The site on this target, a DUF6630 family protein from Riemerella anatipestifer, mixes hydrophobic side chains with acidic and basic ones. An antibody must cover the nonpolar surface without burying charges that have no partner. All structures and binding effects here were computed, so they are plausible estimates rather than measurements.

Target: MHNGLTFNSDWKVDYDDLSQFISEEIQQEFTIKDKEMWQIAEKIEKESDFTMLNIDTQMDSYSLFICEKSEKERILEIARKLDFPIEAHF

Starting antibody Fv: VH: EVQLVESGGGLVQPGGSLRLSCAASGFNIRYFIMHWVRQAPGKGLEWVASILTKRGNTYYADSVKGRFTISADTSKNTAYLQMNSLRAEDTAVYYCARTPWFPGLKDYLLDYWGQGTLVTVSS VL: DIQMTQSPSSLSASVGDRVTITCRASQSISNYLAWYQQKPGKAPKLLIYSASKLESGVPSRFSGSRSGTDFTLTISSLQPEDFATYYCQQGGSLPLTFGQGTKVEIK

Here is the predicted structure of the unmutated complex.
């Protein structure tokens, strides 16, 4: 059972779908004009109280989710201790 | 700083009702799983209910199913437990607790708890 | 439902002692086991999650281990502030279930 959602895509991301996902997760309109994932993640942090993290699939794909910036370090700590491959830089 | 503060406990007669509140600060409950866990005087811990706050899914212990309702109001950052048809065996300290969630976390760990609120069901 | 059998129900120990508390799950729960400390009049506090992972801010004298469905909490050198009741909890499935508790008392 899971409280939240992931956005799953191969490396050919549909940026309209991603923009809708981000907007719903942060509960505000978010428009993507950048095509690099790191630029999108940086914009989320700059324009909101949220951050975007990736689950390393070990494939050419994304499994993205949104969390509050204030919880980022807690999530990364737990994931590291569990050897679960969440990355903040992707 | 993460804090959870329960309120709404008190003395109530069998068959009565109470609503407990769990006011959260330092995090947004929308992105967490919220739980109620109770402890009868001198006894151990018993899970009561959980809510997946963002999705709205709710889950209950068999002992309270049909009588208790867990809910959340994200605008007030507060979880609730509506307790109806109370019985003597519902007498306990009621704690709220949270589970941090991210994809792939399959463990319902309870990393922060409130101080608890006492519910006494007695004639 | 998954039952957690915790032992002993109580123990007496002196400061500096090595203390071991065990829980057995009625079926496999993988590593989804947490340990909590509760002092009188206070809420439980998370010590260990995922069987062996130390919560931030918890002293390193606390450790957890797993062998199959048997789980162990160890306090390597008991301190005065460690006199409390300890609970295990399986977190792999609902309903969440707790052991009955182990009260650690001063000898």
């Amino acid at each position: 059972m899971h409280n939240g959602l992931t956005f799953n895509s191969d490396w050919k991301v549909d940026y309209d779908d991603l923009s809708q996902f981000i907007s719903e997760e942060i509960q505000q309109e978010f428009t993507i004009k950048d095509k690099e994932m790191w630029q999108i993640a940086e914009k989320i942090e700059k324009e909101s109280d949220f951050t975007m993290l990736n689950i390393d699939t070990q494939m050419d794909s994304y499994s993205l989710f949104i969390c509050e910036k204030s919880e980022k370090e807690r999530i990364l700590e737990i994931a590291r201790k569990l050897d679960f491959p969440i990355e903040a830089h992707f | 700083e993460v804090q959870l503060v329960e309120s709404g406990g008190g003395l109530v007669q069998p068959g009565g009702s109470l609503r407990l509140s769990c006011a959260a600060s330092g995090f947004n409950i929308r992105y967490f799983i919220m739980h109620w866990v109770r402890q009868a005087p001198g006894k151990g811990l018993e899970w009561v209910a959980s809510i997946l706050t963002k999705r709205g899914n709710t889950y209950y212990a068999d002992s309270v199913k049909g009588r208790f309702t867990i809910s959340a109001d994200t605008s007030k950052n507060t979880a609730y437990l509506q307790m109806n048809s109370l019985r003597a065996e519902d007498t306990a300290v009621y704690y709220c607790a949270r589970t941090p969630w991210f994809p792939g976390l399959k463990d319902y760990l309870l990393d922060y708890w409130g101080q608890g609120t006492l519910v006494t069901v007695s004639s | 439902d998954i039952q957690m059998t915790q032992s002993p129900s109580s123990l007496s120990a002196s400061v500096g002692d090595r203390v071991t508390i065990t829980c057995r799950a009625s079926q496999s729960i993988s590593n989804y086991l947490a340990w909590y400390q509760q002092k009188p009049g206070k809420a439980p506090k998370l010590l260990i999650y995922s069987a062996s992972k130390l919560e931030s801010g918890v002293p390193s004298r606390f450790s957890g281990s797993r062998s199959g469905t048997d789980f162990t909490l160890t306090i390597s050198s008991l301190q005065p502030e460690d006199f409390a009741t300890y609970y295990c909890q399986q977190g792999g499935s609902l309903p969440l279930t707790f052991g009955q508790g182990t009260k650690v008392e001063i000898k």

Numbering is sequential along each chain. Antibody residues are labelled heavy-chain or light-chain, and unlabelled residues belong to the target.

## Mutant 1

Heavy-chain F27L with R55P ranked higher than the start and was carried forward. Position 27 in CDR-H1 only grazed the target with either side chain. In CDR-H2, proline gave up the arginine's hydrogen bond to the H2 backbone and its contact with N3, while elsewhere heavy-chain D111 settled against R74. These contacts did not readily explain the gain.

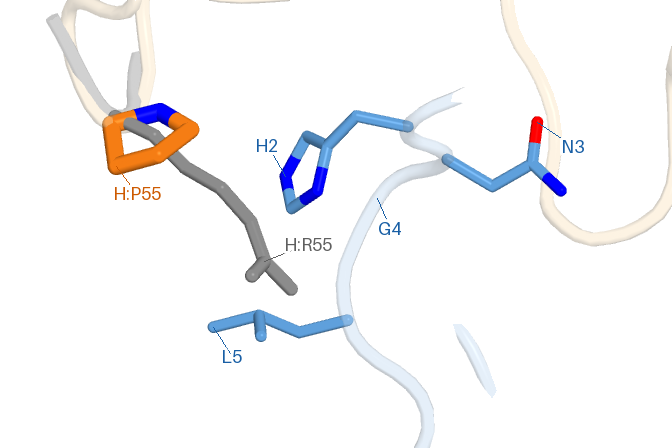
Heavy-chain R55P near target H2, N3 and L5, with the old side chain gray, the new one orange and target residues blue. Throughout, dashed lines are the polar contacts of just the one model drawn; only those that persist from model to model count as bonds in the text.

## Mutant 2

Heavy-chain L27W scored below the best design so far. Tryptophan merely brushed E71, much as leucine had brushed E68, and heavy-chain Y31 lost its contact with F50 and its hydrogen bond to the E25 backbone. The larger ring may have disturbed CDR-H1 in this design.

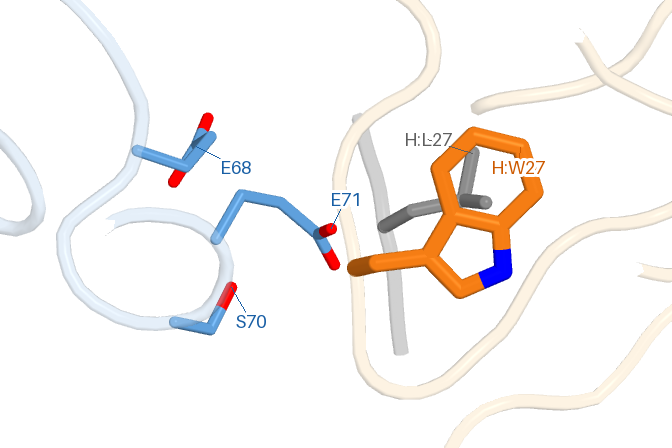
Heavy-chain L27W with target E68, S70 and E71.

## Mutant 3

The predicted effect of light-chain S50N, in CDR-L2, was negative. Serine had lightly touched L82, whereas asparagine found no steady partner. Contact with L82 passed from light-chain K53 to light-chain Y49, an exchange that left the decline largely unexplained.

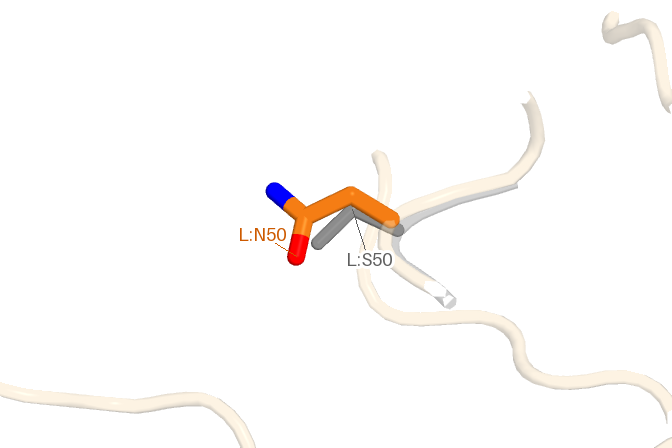
Light-chain S50N, with the old binder laid onto the new pose and no target residue close enough to draw.

## Mutant 4

Heavy-chain P103S with L105K ranked far lower, and the antibody could no longer be placed reliably. In CDR-H3, the proline had rested against T6, I55 and F65, and the leucine had skimmed M1, N3, I78 and L82. Both swaps brought polar groups to a largely nonpolar surface, and either could have been responsible.

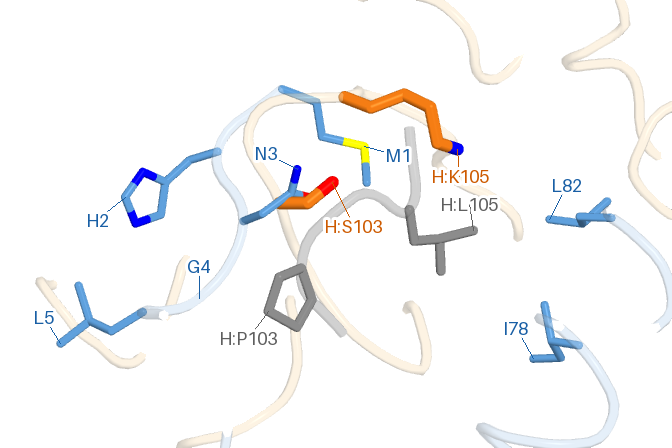
Heavy-chain P103S and L105K laid onto the earlier pose, near target N3, L5, I78 and L82.

## Mutant 5

Heavy-chain P103D with Y108R was predicted to be very harmful, leaving the binding mode uncertain. Charges replaced both the proline and a CDR-H3 tyrosine that had lain against M1. Shielding an aspartate from water beside I55 and F65 would probably be costly, although the arginine may have contributed.

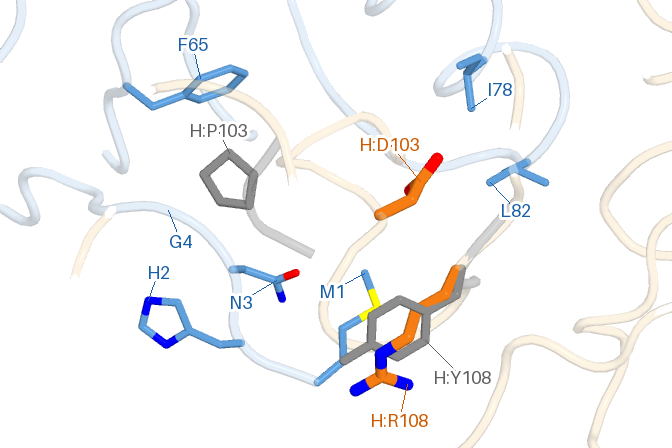
Heavy-chain P103D and Y108R laid onto the earlier pose, near target M1, F65 and I78.

## Mutant 6

Heavy-chain F32Y with P103D scored far below the best design so far, again without a dependable placement. The CDR-H1 phenylalanine had contacted E71, and tyrosine added only a hydroxyl. The loss of proline, shared with the previous two mutants, was the likelier cause.

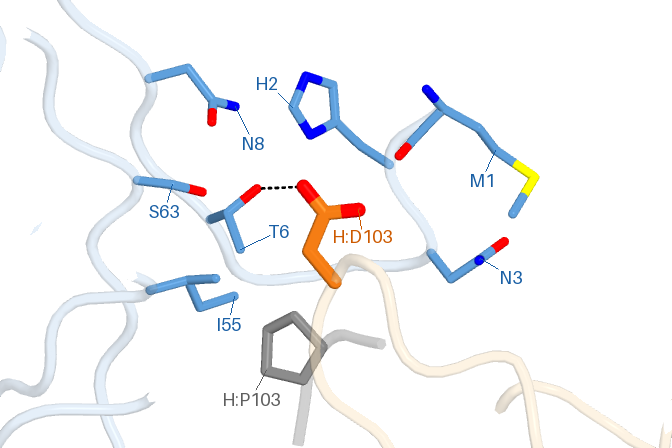
Heavy-chain P103D with target T6, N8 and I55.

## Mutant 7

Heavy-chain N28G outperformed the best design so far in silico and replaced it. The hydrogen bond to E68 survived because it came from the backbone. Nearby, heavy-chain R30 reached F50, while heavy-chain Y31 gained a hydrogen bond to E25 and contact with C67. Glycine's small size and flexibility may have let CDR-H1 fit more closely.

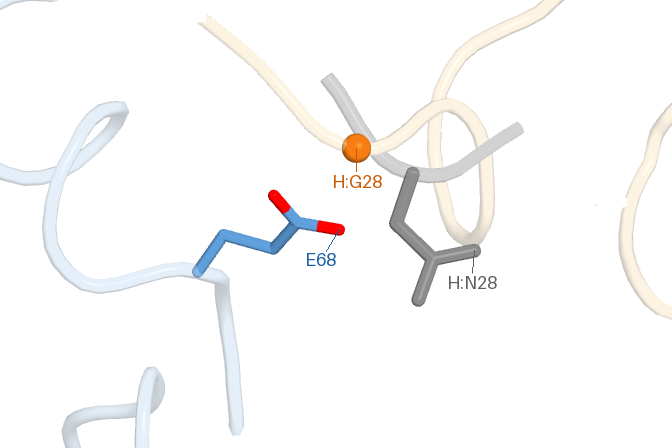
Heavy-chain N28G beside target E68.

## Mutant 8

Heavy-chain F102T with light-chain S50F ranked lower. The CDR-H3 phenylalanine had occupied a hydrophobic pocket formed by F65, I75, I78, A79, F84 and I86, of which threonine reached only F65 and I75. The new light-chain ring met L82, and heavy-chain L105 met F84, but these gains apparently could not offset an underfilled pocket.

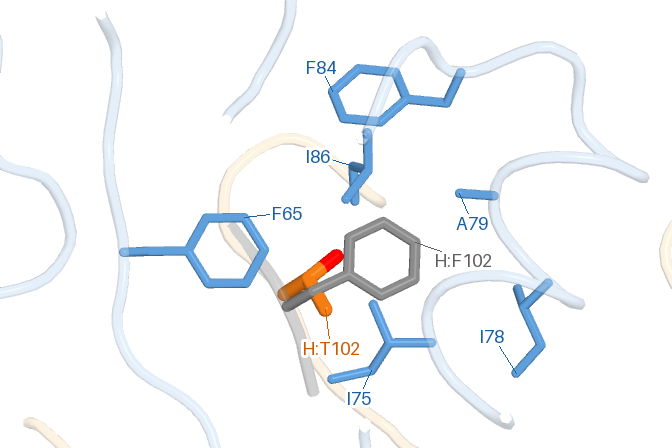
Heavy-chain F102T among target F65, I75, I78, A79, F84 and I86.

## Mutant 9

Heavy-chain F32L with K54R was predicted to be helpful, and both swaps were kept. Leucine restored a contact with E71 that phenylalanine had by then lost. In CDR-H2, arginine retained the lysine's salt bridge to E25 and, with its longer reach, also lay against L5. Heavy-chain G28 gained a backbone hydrogen bond to S70. Neither swap could be credited separately.

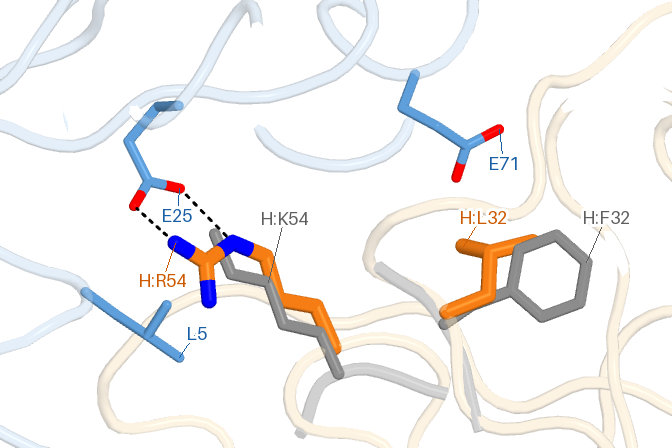
Heavy-chain K54R and F32L with target L5, E25 and E71.

## Mutant 10

Heavy-chain R54F with light-chain Y49V underperformed in silico. Phenylalanine preserved the L5 contact but could not form the salt bridge to E25. The framework valine leaned on K81, where tyrosine had only skimmed I78, K81 and L82, and heavy-chain F102 lost contact with I78. The missing charge pair was a plausible cause, though light-chain E55 gained another with K81.

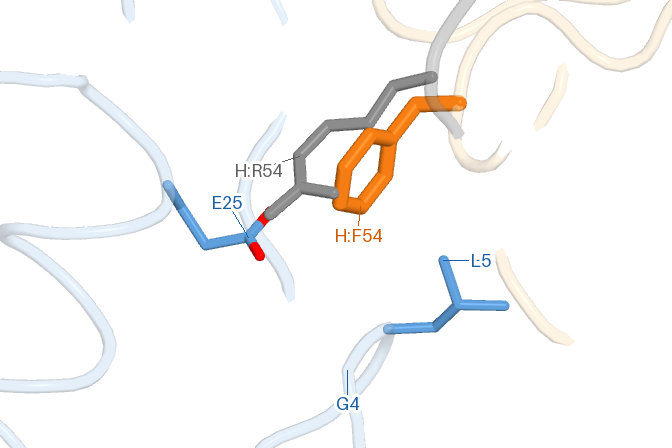
Heavy-chain R54F with target G4, L5 and E25.

## Mutant 11

Heavy-chain L27W with light-chain G92Y was predicted to be harmless but no better, and was not kept. Tryptophan, like leucine, only grazed S70 and E71, and position 92 in CDR-L3 had no steady target contact before or after. The penalty in mutant 2 may therefore have depended on the surrounding residues.

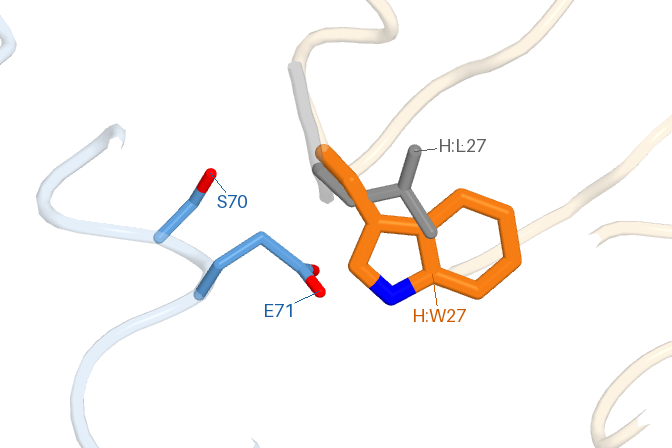
Heavy-chain L27W near target S70 and E71.

## Mutant 12

Heavy-chain P103V with D111S had a strongly negative predicted effect, and no trustworthy complex emerged. Serine removed the CDR-H3 charge that had paired with R74. Valine was nonpolar, but lacked the ring that had met T6, I55 and F65 and presumably constrained the loop. Either loss could have mattered.

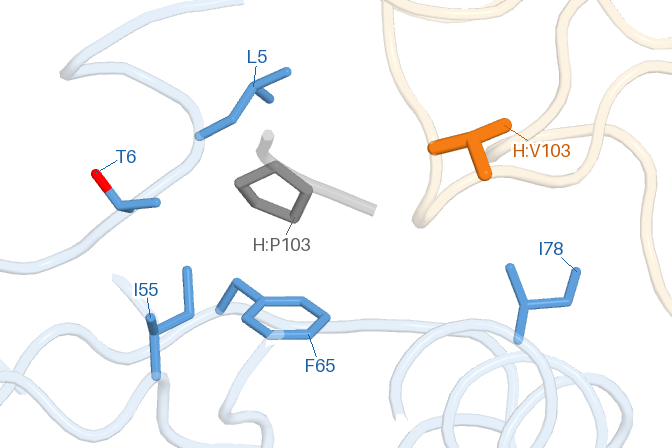
Heavy-chain P103V laid onto the earlier pose, near target T6, I55 and F65.

## Mutant 13

Heavy-chain G28N, a reversion, scored below the best design so far. The backbone hydrogen bond moved from S70 to E68, which asparagine also rested against. Heavy-chain R30 lost F50, and heavy-chain Y31 lost I66 and a hydrogen bond to E25. This largely mirrored mutant 7, suggesting that glycine helped by positioning its neighbors.

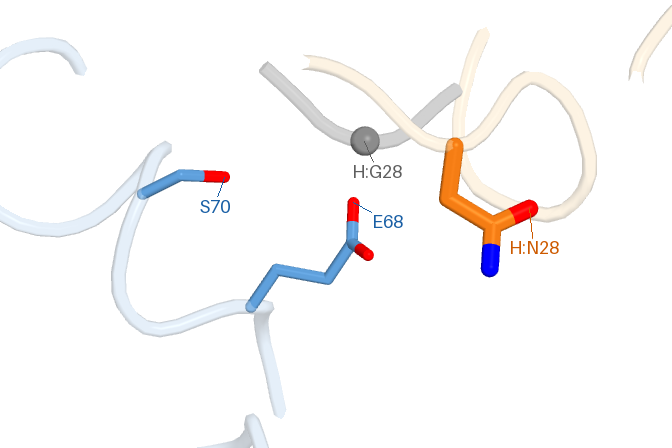
Heavy-chain G28N with target E68 and S70.

## Mutant 14

Heavy-chain L52I, in CDR-H2, left the ranking essentially unchanged and was not adopted. Isoleucine lay against H2, whereas leucine had brushed M1. Heavy-chain G28 lost its bond to S70 and heavy-chain L32 its contact with E71, so these interactions were either minor or compensated.

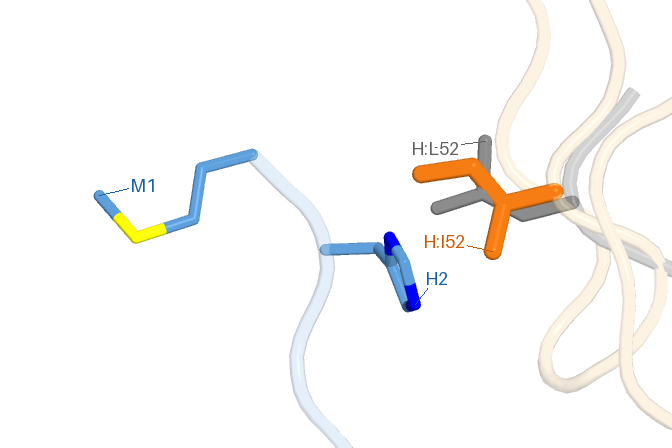
Heavy-chain L52I beside target M1 and H2.

## Mutant 15

Heavy-chain D111T with light-chain E55Q ranked far lower. The aspartate and the CDR-L2 glutamate had each formed a salt bridge with R74. Threonine made no steady contact, and glutamine only grazed the arginine. Removing the glutamate also relieved a like-charge approach to E77, but leaving R74 without its acidic partners probably outweighed that benefit.

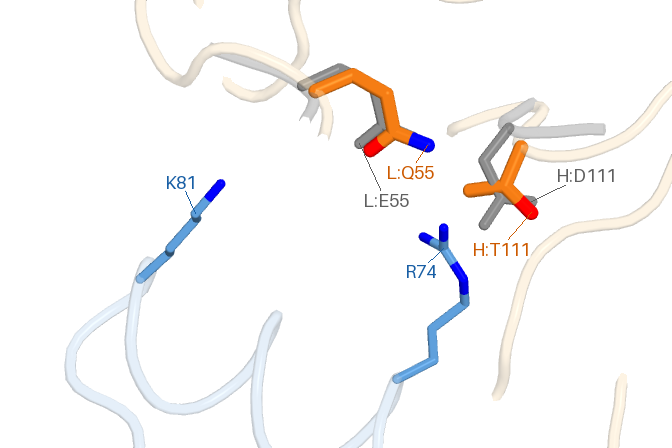
Light-chain E55Q and heavy-chain D111T with target R74 and K81.

## The final design and its site

Mutant 9, carrying heavy-chain F27L, N28G, F32L, K54R and R55P, was the best overall. It ranked far higher than the start, and its interface was predicted with confidence.

Final antibody Fv: VH: EVQLVESGGGLVQPGGSLRLSCAASGLGIRYLIMHWVRQAPGKGLEWVASILTRPGNTYYADSVKGRFTISADTSKNTAYLQMNSLRAEDTAVYYCARTPWFPGLKDYLLDYWGQGTLVTVSS VL: DIQMTQSPSSLSASVGDRVTITCRASQSISNYLAWYQQKPGKAPKLLIYSASKLESGVPSRFSGSRSGTDFTLTISSLQPEDFATYYCQQGGSLPLTFGQGTKVEIK

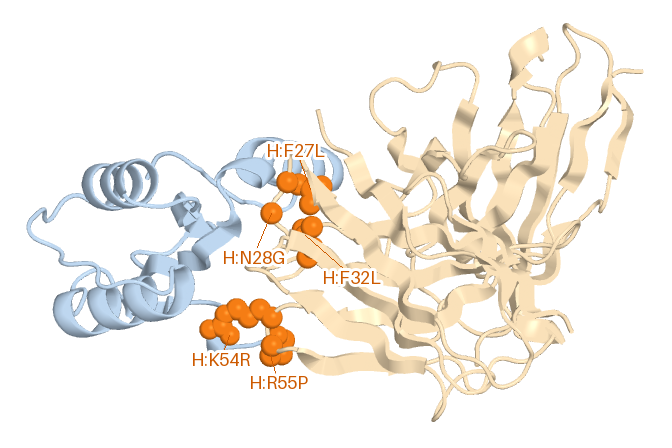
The final complex, with the target pale blue, the binder pale orange and side chains changed from the start as orange spheres.

The predictions favored a hydrophobic CDR-H3 anchor, with a large aromatic at heavy-chain 102 filling the pocket around F65, I75 and F84, and proline at heavy-chain 103 against T6, I55 and F65. Around it they favored complementary charges: acids at heavy-chain 111 and light-chain 55 for R74, and arginine at heavy-chain 54 for E25. Evidence for these positions came from paired swaps. The best isolated preference was glycine over asparagine at heavy-chain 28, which apparently let heavy-chain R30 and Y31 engage the surface around E25 and F50.

The predictions argued against shrinking the anchor, replacing its proline, adding charge beside the nonpolar patch or neutralizing the partners of R74 and E25. Extra bulk at heavy-chain 27 or light-chain 92 offered no computed advantage.